# Design review of an antibody Fv against a NIPSNAP domain-containing protein

Target, a NIPSNAP domain-containing protein: MSQYQLRVYTLRSPEALVAYENIWSQHIPGMAKHRITTHGVWTVPAAPGSEEPQLYALVSYRDADDVQERLEAYLSSPEFRADMEGFDISQIVGVAESVLTPTADSPLR

Starting Fv, its residues marked VH or VL and numbered sequentially along each chain: VH: QVQLQQWGAGLLKPSETLSLTCAVYGGSLSGHAWSWIRQPPGKGLEWIGEIFHTGSTEYNPSLKSRVTMSVDTSKNQFSLKVSSVTAADTAVYFCARISGTFKDGAVWGKGTTVTVSS VL: QSVLTQPPSASGTPGQRVSISCSGSSSNSGRFLVWWYQQLPGTAPKLLIFMNKWRPSGVPDRFSGSKSGTSASLAISGLRSEDEADYYCAAYDLSNGLWVFGTGTKVTVL

The two are predicted to dock like this:
């Protein structure tokens, strides 16, 4: 059994989104060391007339783990800091987190 | 360690153009937005705008009609011009990188006091 | 127009905990990330907190940040006389394309 979390990051610009996408490829193995599994990472394609540069990430935590404790441990880790070393933090302008419970027939449970 | 040094004329008459320059030492302009912020005497901070090493800019909508920023990558410098100044433009002006990275965080210039006389 | 509202002042005695709020008023609908700056008298601002709660290297852990809904908070524990300064929150308003600084809070150490 797993506890799921959808994370939505809003970036200042399409250029910032590309940079953050590359950072997330490095985050995947780092989070795994902290028992956080990544199931998918997506970007929202640019749309004419309305554009919000966003990256979506679906992660999960083991049923026995405390979600906030695991996330705090990872975000304080040397792995996370190293991934972020060359990235100007002001390029992230919003973060939203949603805890998700799988439905009975969900392919991810 | 990144450091900013700023300069420009500090005393102006109404209708003149304010011109300030900021030099970046110990780091590259690329990868960051570089800002100008002002603070009238006894008041809070007001963001004027920002520029990237590409020359791309964003300006505070309330000031946009009078503001021009530029970058000189060969000198590792960026500049601010504010046209048609009035007494309301009297403030301390700072250049800054507002946030930066985990390793090389925010950095601010020491400020330039600009007074618009009557 | 987006506004970040702070109390105009806060005070405490040495060793106490002081908290400063920062509230968004409109288009920043609870998702915004907050930066906090300290400005000692006669100096440029210095970054204390970024992305709601993270401290840059060299900032003491007695400075902490948090956010709940549309409101962010900076807490100063173990208040010291050198903490007497003005404090500003800031956030990027993506809808209008600008950084917005909070109205500012003067912290006095009694």
């Amino acid at each position: 059994m797993s506890q799921y979390q959808l994370r939505v990051y809003t970036l200042r610009s399409p250029e910032a989104l590309v940079a953050y996408e590359n950072i997330w490829s490095q985050h995947i193995p780092g989070m795994a060391k902290h028992r956080i599994t990544t199931h998918g990472v997506w970007t929202v394609p640019a749309a004419p007339g309305s554009e919000e540069p966003q990256l979506y990430a679906l992660v999960s935590y083991r049923d026995a783990d405390d979600v906030q404790e695991r996330l705090e441990a990872y975000l304080s880790s040397p792995e996370f800091r190293a991934d972020m070393e060359g990235f100007d933090i002001s390029q992230i302008v919003g973060v939203a987190e949603s805890v998700l419970t799988p439905t009975a027939d969900s392919p991810l449970r | 360690q990144v450091q900013l040094q700023q300069w420009g004329a500090g005393l102006l008459k109404p209708s003149e153009t304010l011109s300030l320059t900021c030099a970046v030492y110990g780091g590259s302009l690329s990868g960051h937005a570089w800002s100008w912020i002002r603070q009238p005497p006894g008041k809070g901070l007001e963001w004027i705008g920002e520029i990237f090493h590409t020359g791309s800019t964003e300006y505070n909508p309330s000031l946009k009609s009078r503001v021009t920023m530029s970058v000189d990558t060969s000198k590792n410098q960026f500049s601010l011009k504010v046209s048609s100044v009035t007494a309301a433009d009297t403030a301390v002006y700072f250049c800054a990188r507002i946030s930066g990275t985990f390793k090389d965080g925010a950095v601010w210039g020491k400020g330039t006091t600009v007074t618009v006389s009557s | 127009q987006s506004v970040l509202t702070q109390p105009p002042s806060a005070s405490g005695t040495p060793g106490q905990r002081v908290s400063i709020s920062c509230s968004g008023s409109s288009s920043n609908s609870g998702r915004f990330l907050v930066w906090w700056y300290q400005q000692l008298p006669g100096t440029a601002p210095k970054l204390l907190i970024f992305m709601n709660k993270w401290r840059p290297s060299g900032v003491p852990d007695r400075f902490s940040g948090s956010k709940s809904g549309t409101s962010a908070s900076l807490a100063i524990s173990g208040l010291r006389s050198e903490d007497e300064a003005d404090y500003y929150c800031a956030a990027y308003d993506l809808s209008n394309g600008l950084w917005v600084f909070g109205t500012g809070t003067k912290v006095t150490v009694l």

All structures and outcomes were inferred from computational predictions, and none was measured.

## Round 1

VH G31→N replaced a CDR-H1 glycine that grazed target D88 and Q91, and VL L94→F a CDR-L3 leucine lying against target R12 and E52. The pair was predicted to improve binding and became the working design. VH N31 met target G86, VL F94 additionally reached P53, and the VH A33 backbone took over from VH H32 in bonding to D88. Either larger side chain may have helped by covering more surface.

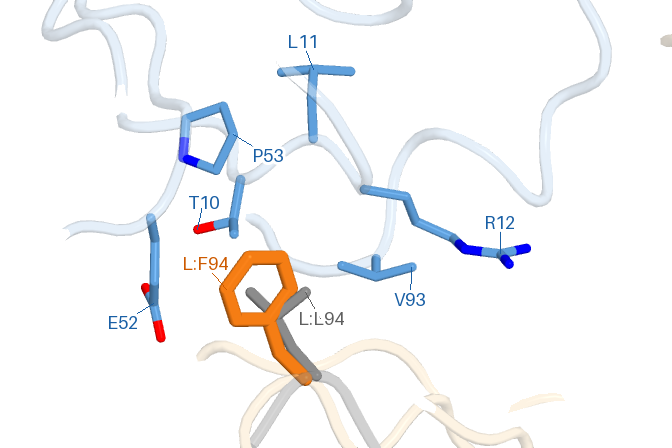
VL L94→F near target R12, E52 and P53, with the old side chain gray, the new orange and the target blue. Throughout, dashed lines are the polar contacts of just the one model drawn; the text follows the consensus of the predictions, so the two can differ.

## Round 2

VH E50→D shortened a CDR-H2 side chain salt-bridged to target R12, while VH G100→A altered a CDR-H3 glycine bonded backbone to backbone with target I89. The calculation strongly disfavored the pair, which was dropped. VH D50 kept the bridge, but VH A100 lost the hydrogen bond. The added methyl may have strained the loop, though neither replacement was tested alone.

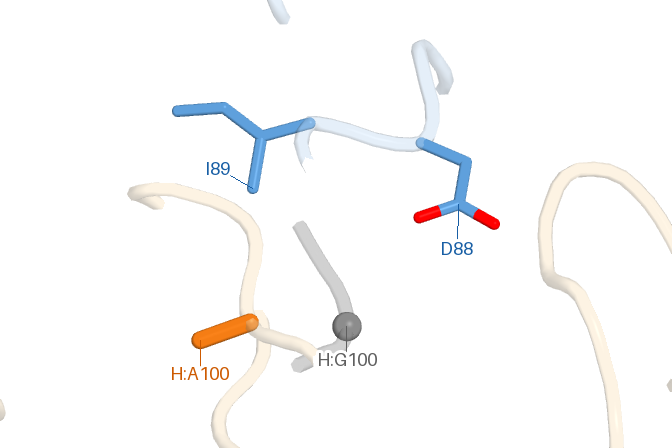
VH G100→A beside target D88 and I89.

## Round 3

VL F32→N and VL F94→N removed rings that touched, respectively, target V93 and target R12, E52 and P53. Affinity was expected to fall, so both phenylalanines stayed. The asparagines only skimmed the target, suggesting that small polar groups could not supply the same packing.

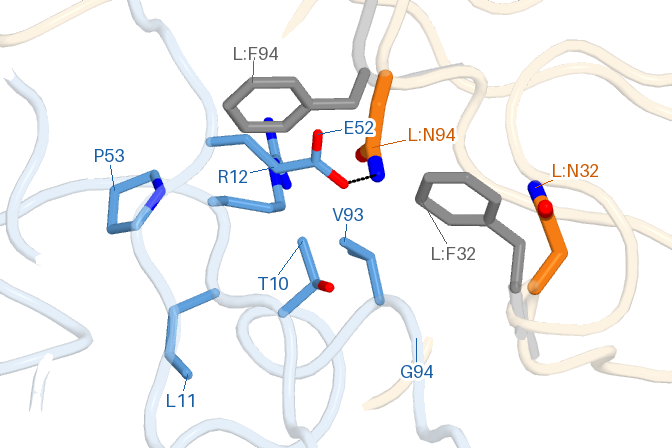
VL F94→N and VL F32→N near target R12, E52, P53 and V93.

## Round 4

VH N31→I and VH T101→W changed residues resting on target G86 and F87, respectively. By the model, this variant was far less likely to bind, and it was set aside. Its placement was too uncertain for contacts to be read. Tryptophan may have been too bulky for CDR-H3, but that remained conjecture.

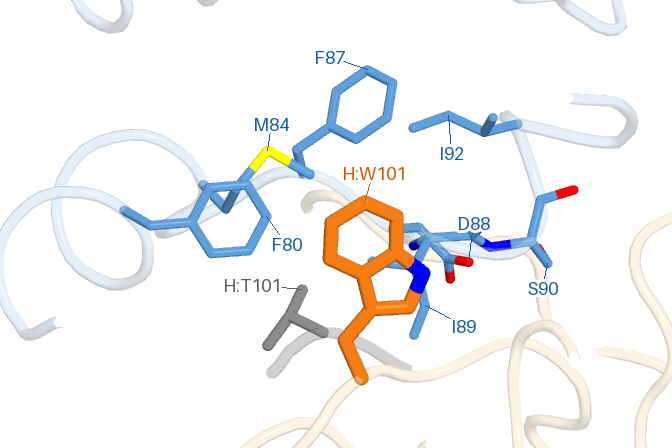
VH T101→W, laid onto the earlier design's pose, near target M84, F87 and I89.

## Round 5

VH N31→G and VH S99→G removed the side chains of residues touching target G86 and S90, respectively. Predicted binding was impaired, and the working design stood. The glycines made only glancing contact, and the Fv shifted, losing the salt bridge from VH E58 to target R12. Reduced packing or looser loops could have been responsible.

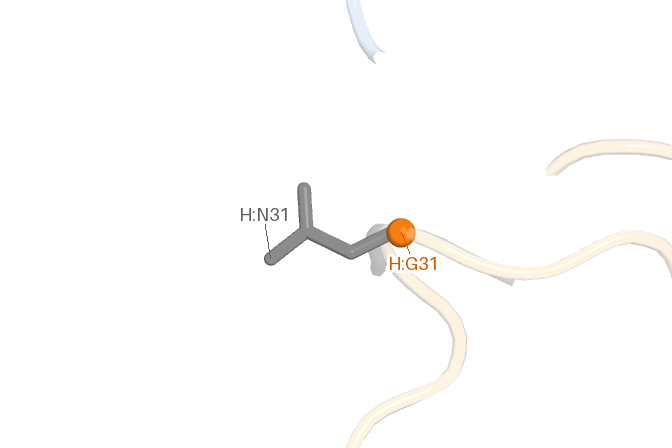
VH N31→G, with the old binder laid onto the new pose.

## Round 6

VL L33→F enlarged a CDR-L1 leucine that lay along target I92 to V95 and shared a backbone hydrogen bond with V93. The replacement was expected to reduce affinity and was not kept. In a shifted pose, the ring met target I89 instead, while VH N31 and VH H32 gained hydrogen bonds to Q91 and D88. Phenylalanine apparently fitted poorly against the target strand.

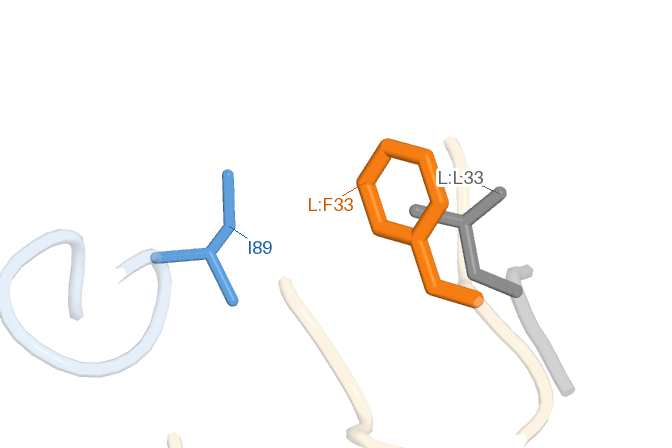
VL L33→F beside target I89, with the old binder laid onto the new pose.

## Round 7

VL R31→L replaced a CDR-L1 arginine that formed a salt bridge with target E52, hydrogen-bonded to T10 and the V95 backbone, and touched A96. The calculation favored it, and it entered the working design. The Fv shifted, with the leucine settling against target L75 and V95. VH N31 and VH H32 bonded to Q91 and D88, while VH E58 lost its bridge to R12. Those VH changes had also appeared in round 6, so burial of leucine on a nonpolar patch was the likelier source of the gain.

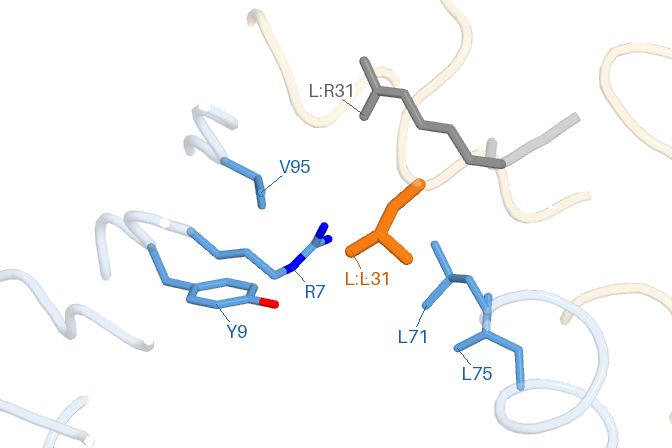
VL R31→L near target L71, L75 and V95, with the old binder laid onto the new pose.

## Round 8

In CDR-L3, VL Y92→R replaced a tyrosine that touched target S90 and bonded to the I92 backbone. VL F94→L reverted a residue that by then lay against target I89, I92 and V95. Together they were expected to enhance affinity, and both were carried forward.

VL R92 bonded to the target S90 backbone and contacted V93, despite the like charge of nearby R12. VL L94 retained I92 and V95, and the VH G100 backbone gained a bond to D88. The new hydrogen bonds may have outweighed the repulsion, although the leucine could also have contributed.

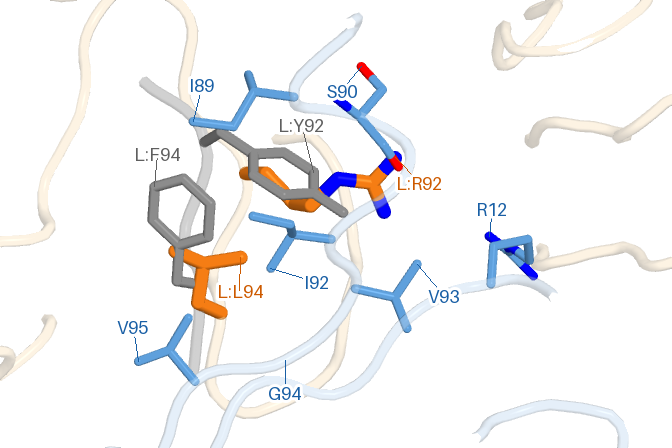
VL F94→L and VL Y92→R among target R12, S90, I92, V93 and V95.

## Round 9

VL L31→R and VL R92→Y restored starting residues at positions contacting target L75 and V95, and target S90 and V93, respectively. Modelled binding was greatly impaired, and neither was retained. The Fv slid back toward its early contacts, with VL R31 bridging to target E52 and VL Y92 against R12 and V93. The recovered salt bridge seemingly could not compensate for leaving the nonpolar patch.

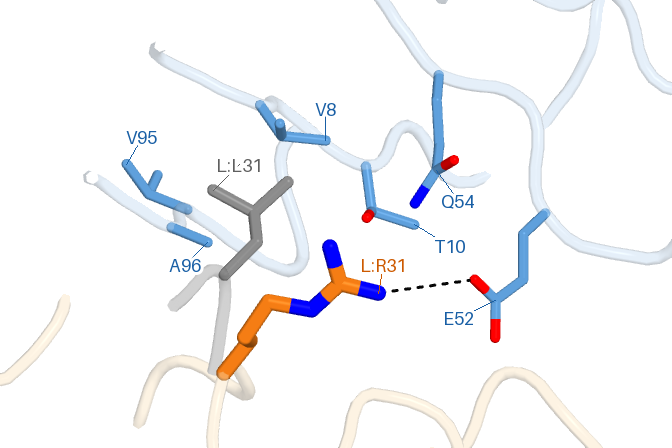
VL L31→R near target E52, V95 and A96, with the old binder laid onto the new pose.

## Round 10

VL K53→R exchanged a CDR-L2 lysine that touched target S76 and bonded to its backbone. Predicted affinity was essentially unchanged, so lysine stayed. Arginine made the same contacts, suggesting that either long hydrogen-bond donor could serve at this helix end.

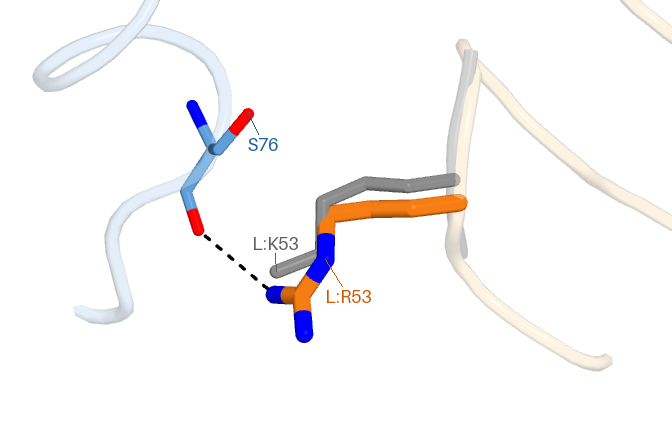
VL K53→R beside target S76.

## Round 11

VH G105→V in CDR-H3 and VL F32→M in CDR-L1 altered residues that lacked consistent target contact. The model rated the variant much less likely to bind, and it was discarded. Neither new residue engaged the target steadily, yet the Fv adopted a different pose. Direct contacts did not explain the result; altered loop shape was one possibility.

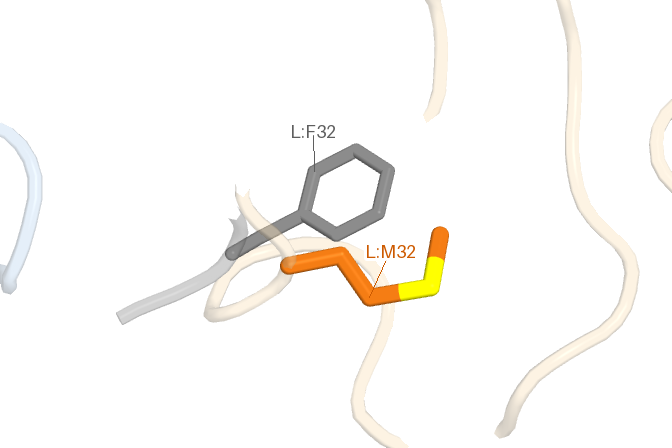
VL F32→M, with the old binder laid onto the new pose.

## Round 12

VH S99→G removed a serine hydrogen-bonded to target D88, and VL L33→F replaced a leucine that now only brushed target L75 and I89. This combination was disfavored by the calculation and left behind. The ring packed against target L75, F80 and I89, but the serine's bond vanished and VL L94 lost contact with I92. Those losses plausibly cost more than the ring supplied.

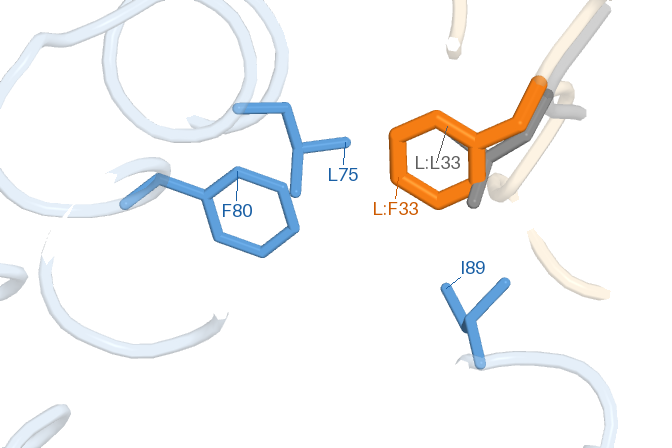
VL L33→F near target L75, F80 and I89.

## Round 13

VL L31→R changed the leucine on target L75 and V95, and VL K53→R the lysine on target S76. A large reduction in affinity was predicted, leaving the working design unchanged. As the pose moved, VL R31 contacted target V95 and A96 but not L75, VL R53 bridged to E72, and VH N31 and VH H32 lost their bonds to Q91 and D88. Since VL K53→R alone had been neutral, VL L31→R was the probable cause.

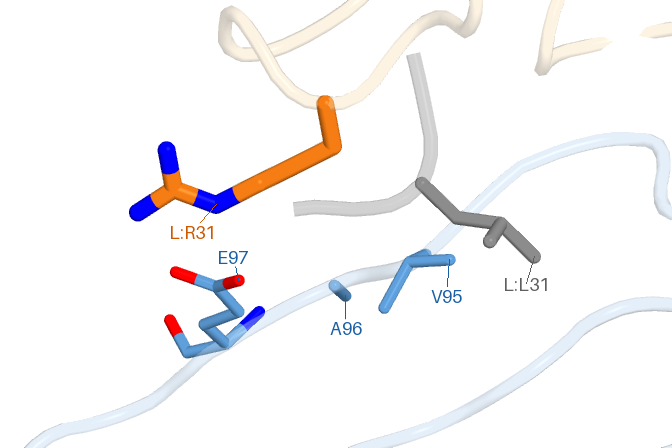
VL L31→R near target V95, A96 and E97, with the old binder laid onto the new pose.

## Round 14

VH K103→D reversed the charge of a CDR-H3 residue backbone-bonded to target E85, and VL L33→F enlarged the leucine lightly touching target L75 and I89. The pair was predicted to impair binding severely and was rejected. VH D103 bridged to target R81 in a shifted pose, VL F33 found no stable partner, and the CDR-H1 bonds to Q91 and D88 disappeared. An acid near target E85 may have displaced the loop, but the phenylalanine could have shared the blame.

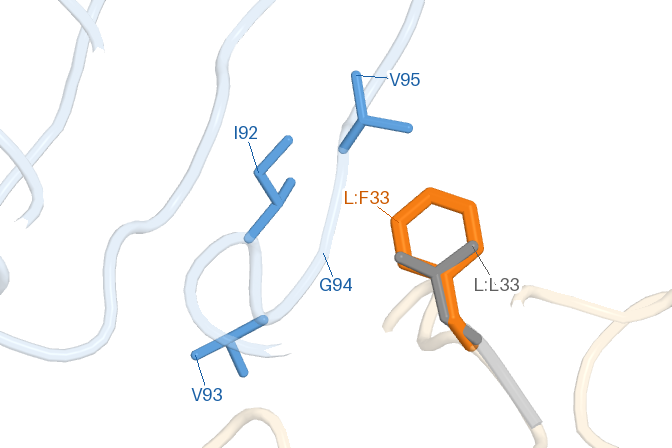
VL L33→F with target I92 to V95, the old binder laid onto the new pose.

## Round 15

VH F52→Y added a hydroxyl to a CDR-H2 ring resting on target R12 and Q91, and VH K103→R replaced the lysine backbone-bonded to target E85. The calculation showed no clear preference, and neither was adopted. VH Y52 added a hydrogen bond to Q91, while VH R103 preserved the backbone bond. The new bond may merely have replaced one to water.

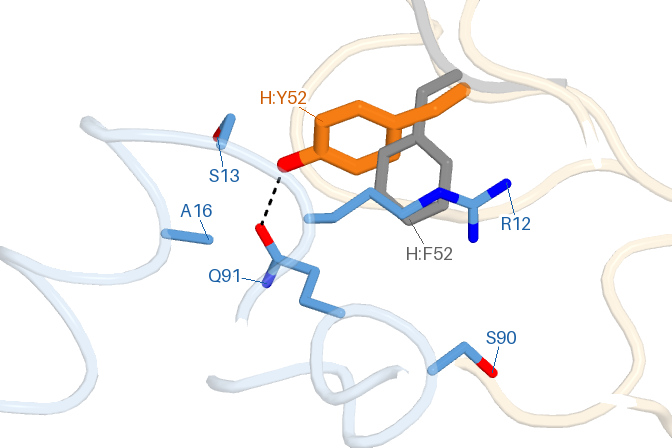
VH F52→Y near target R12, S90 and Q91.

## The resulting design and what the target wanted

The best design was that of round 8: VH: QVQLQQWGAGLLKPSETLSLTCAVYGGSLSNHAWSWIRQPPGKGLEWIGEIFHTGSTEYNPSLKSRVTMSVDTSKNQFSLKVSSVTAADTAVYFCARISGTFKDGAVWGKGTTVTVSS VL: QSVLTQPPSASGTPGQRVSISCSGSSSNSGLFLVWWYQQLPGTAPKLLIFMNKWRPSGVPDRFSGSKSGTSASLAISGLRSEDEADYYCAARDLSNGLWVFGTGTKVTVL

It carried VH G31→N, VL R31→L and VL Y92→R, with VL position 94 back at leucine. It was predicted to bind far better than the starting Fv, through a confidently modelled interface.

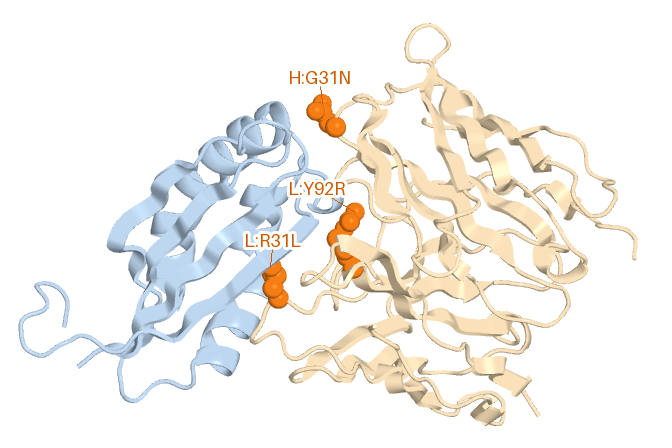
The final complex, with the target pale blue, the binder pale orange and side chains differing from the start as orange spheres.

The predictions favored nonpolar VL side chains across the target's helices and adjoining strand: VL L31 on target L75 and V95, VL L94 on I92 and V95, and VL W35 and VL M51 around I89. Leucine at VL 31 had the clearest support. Arginine at VL 92, bonding to the target S90 backbone, was favored in combination with VL L94.

On VH, the favored pose held target D88 through hydrogen bonds from VH H32, VH S99 and the VH G100 backbone, and target Q91 through the VH N31 backbone. Target R12 was met by acidic VH E50 and aromatic VH F52, while the VH F102 ring covered target R81, M84 and E85. Conservative replacements at VL 53, VH 52 and VH 103 were tolerated without predicted gain.

The calculations argued against arginine at VL 31 and phenylalanine at VL 33. From paired replacements only, they also cautioned against enlarging VH G100, VH T101 or VH G105, shortening VH E50, placing glycine at VH 99 or an acid at VH 103, replacing VL F32, and making VL 94 polar. Overall, they favored nonpolar packing on target L75 and V95, with hydrogen bonds around D88, over poses offering additional salt bridges.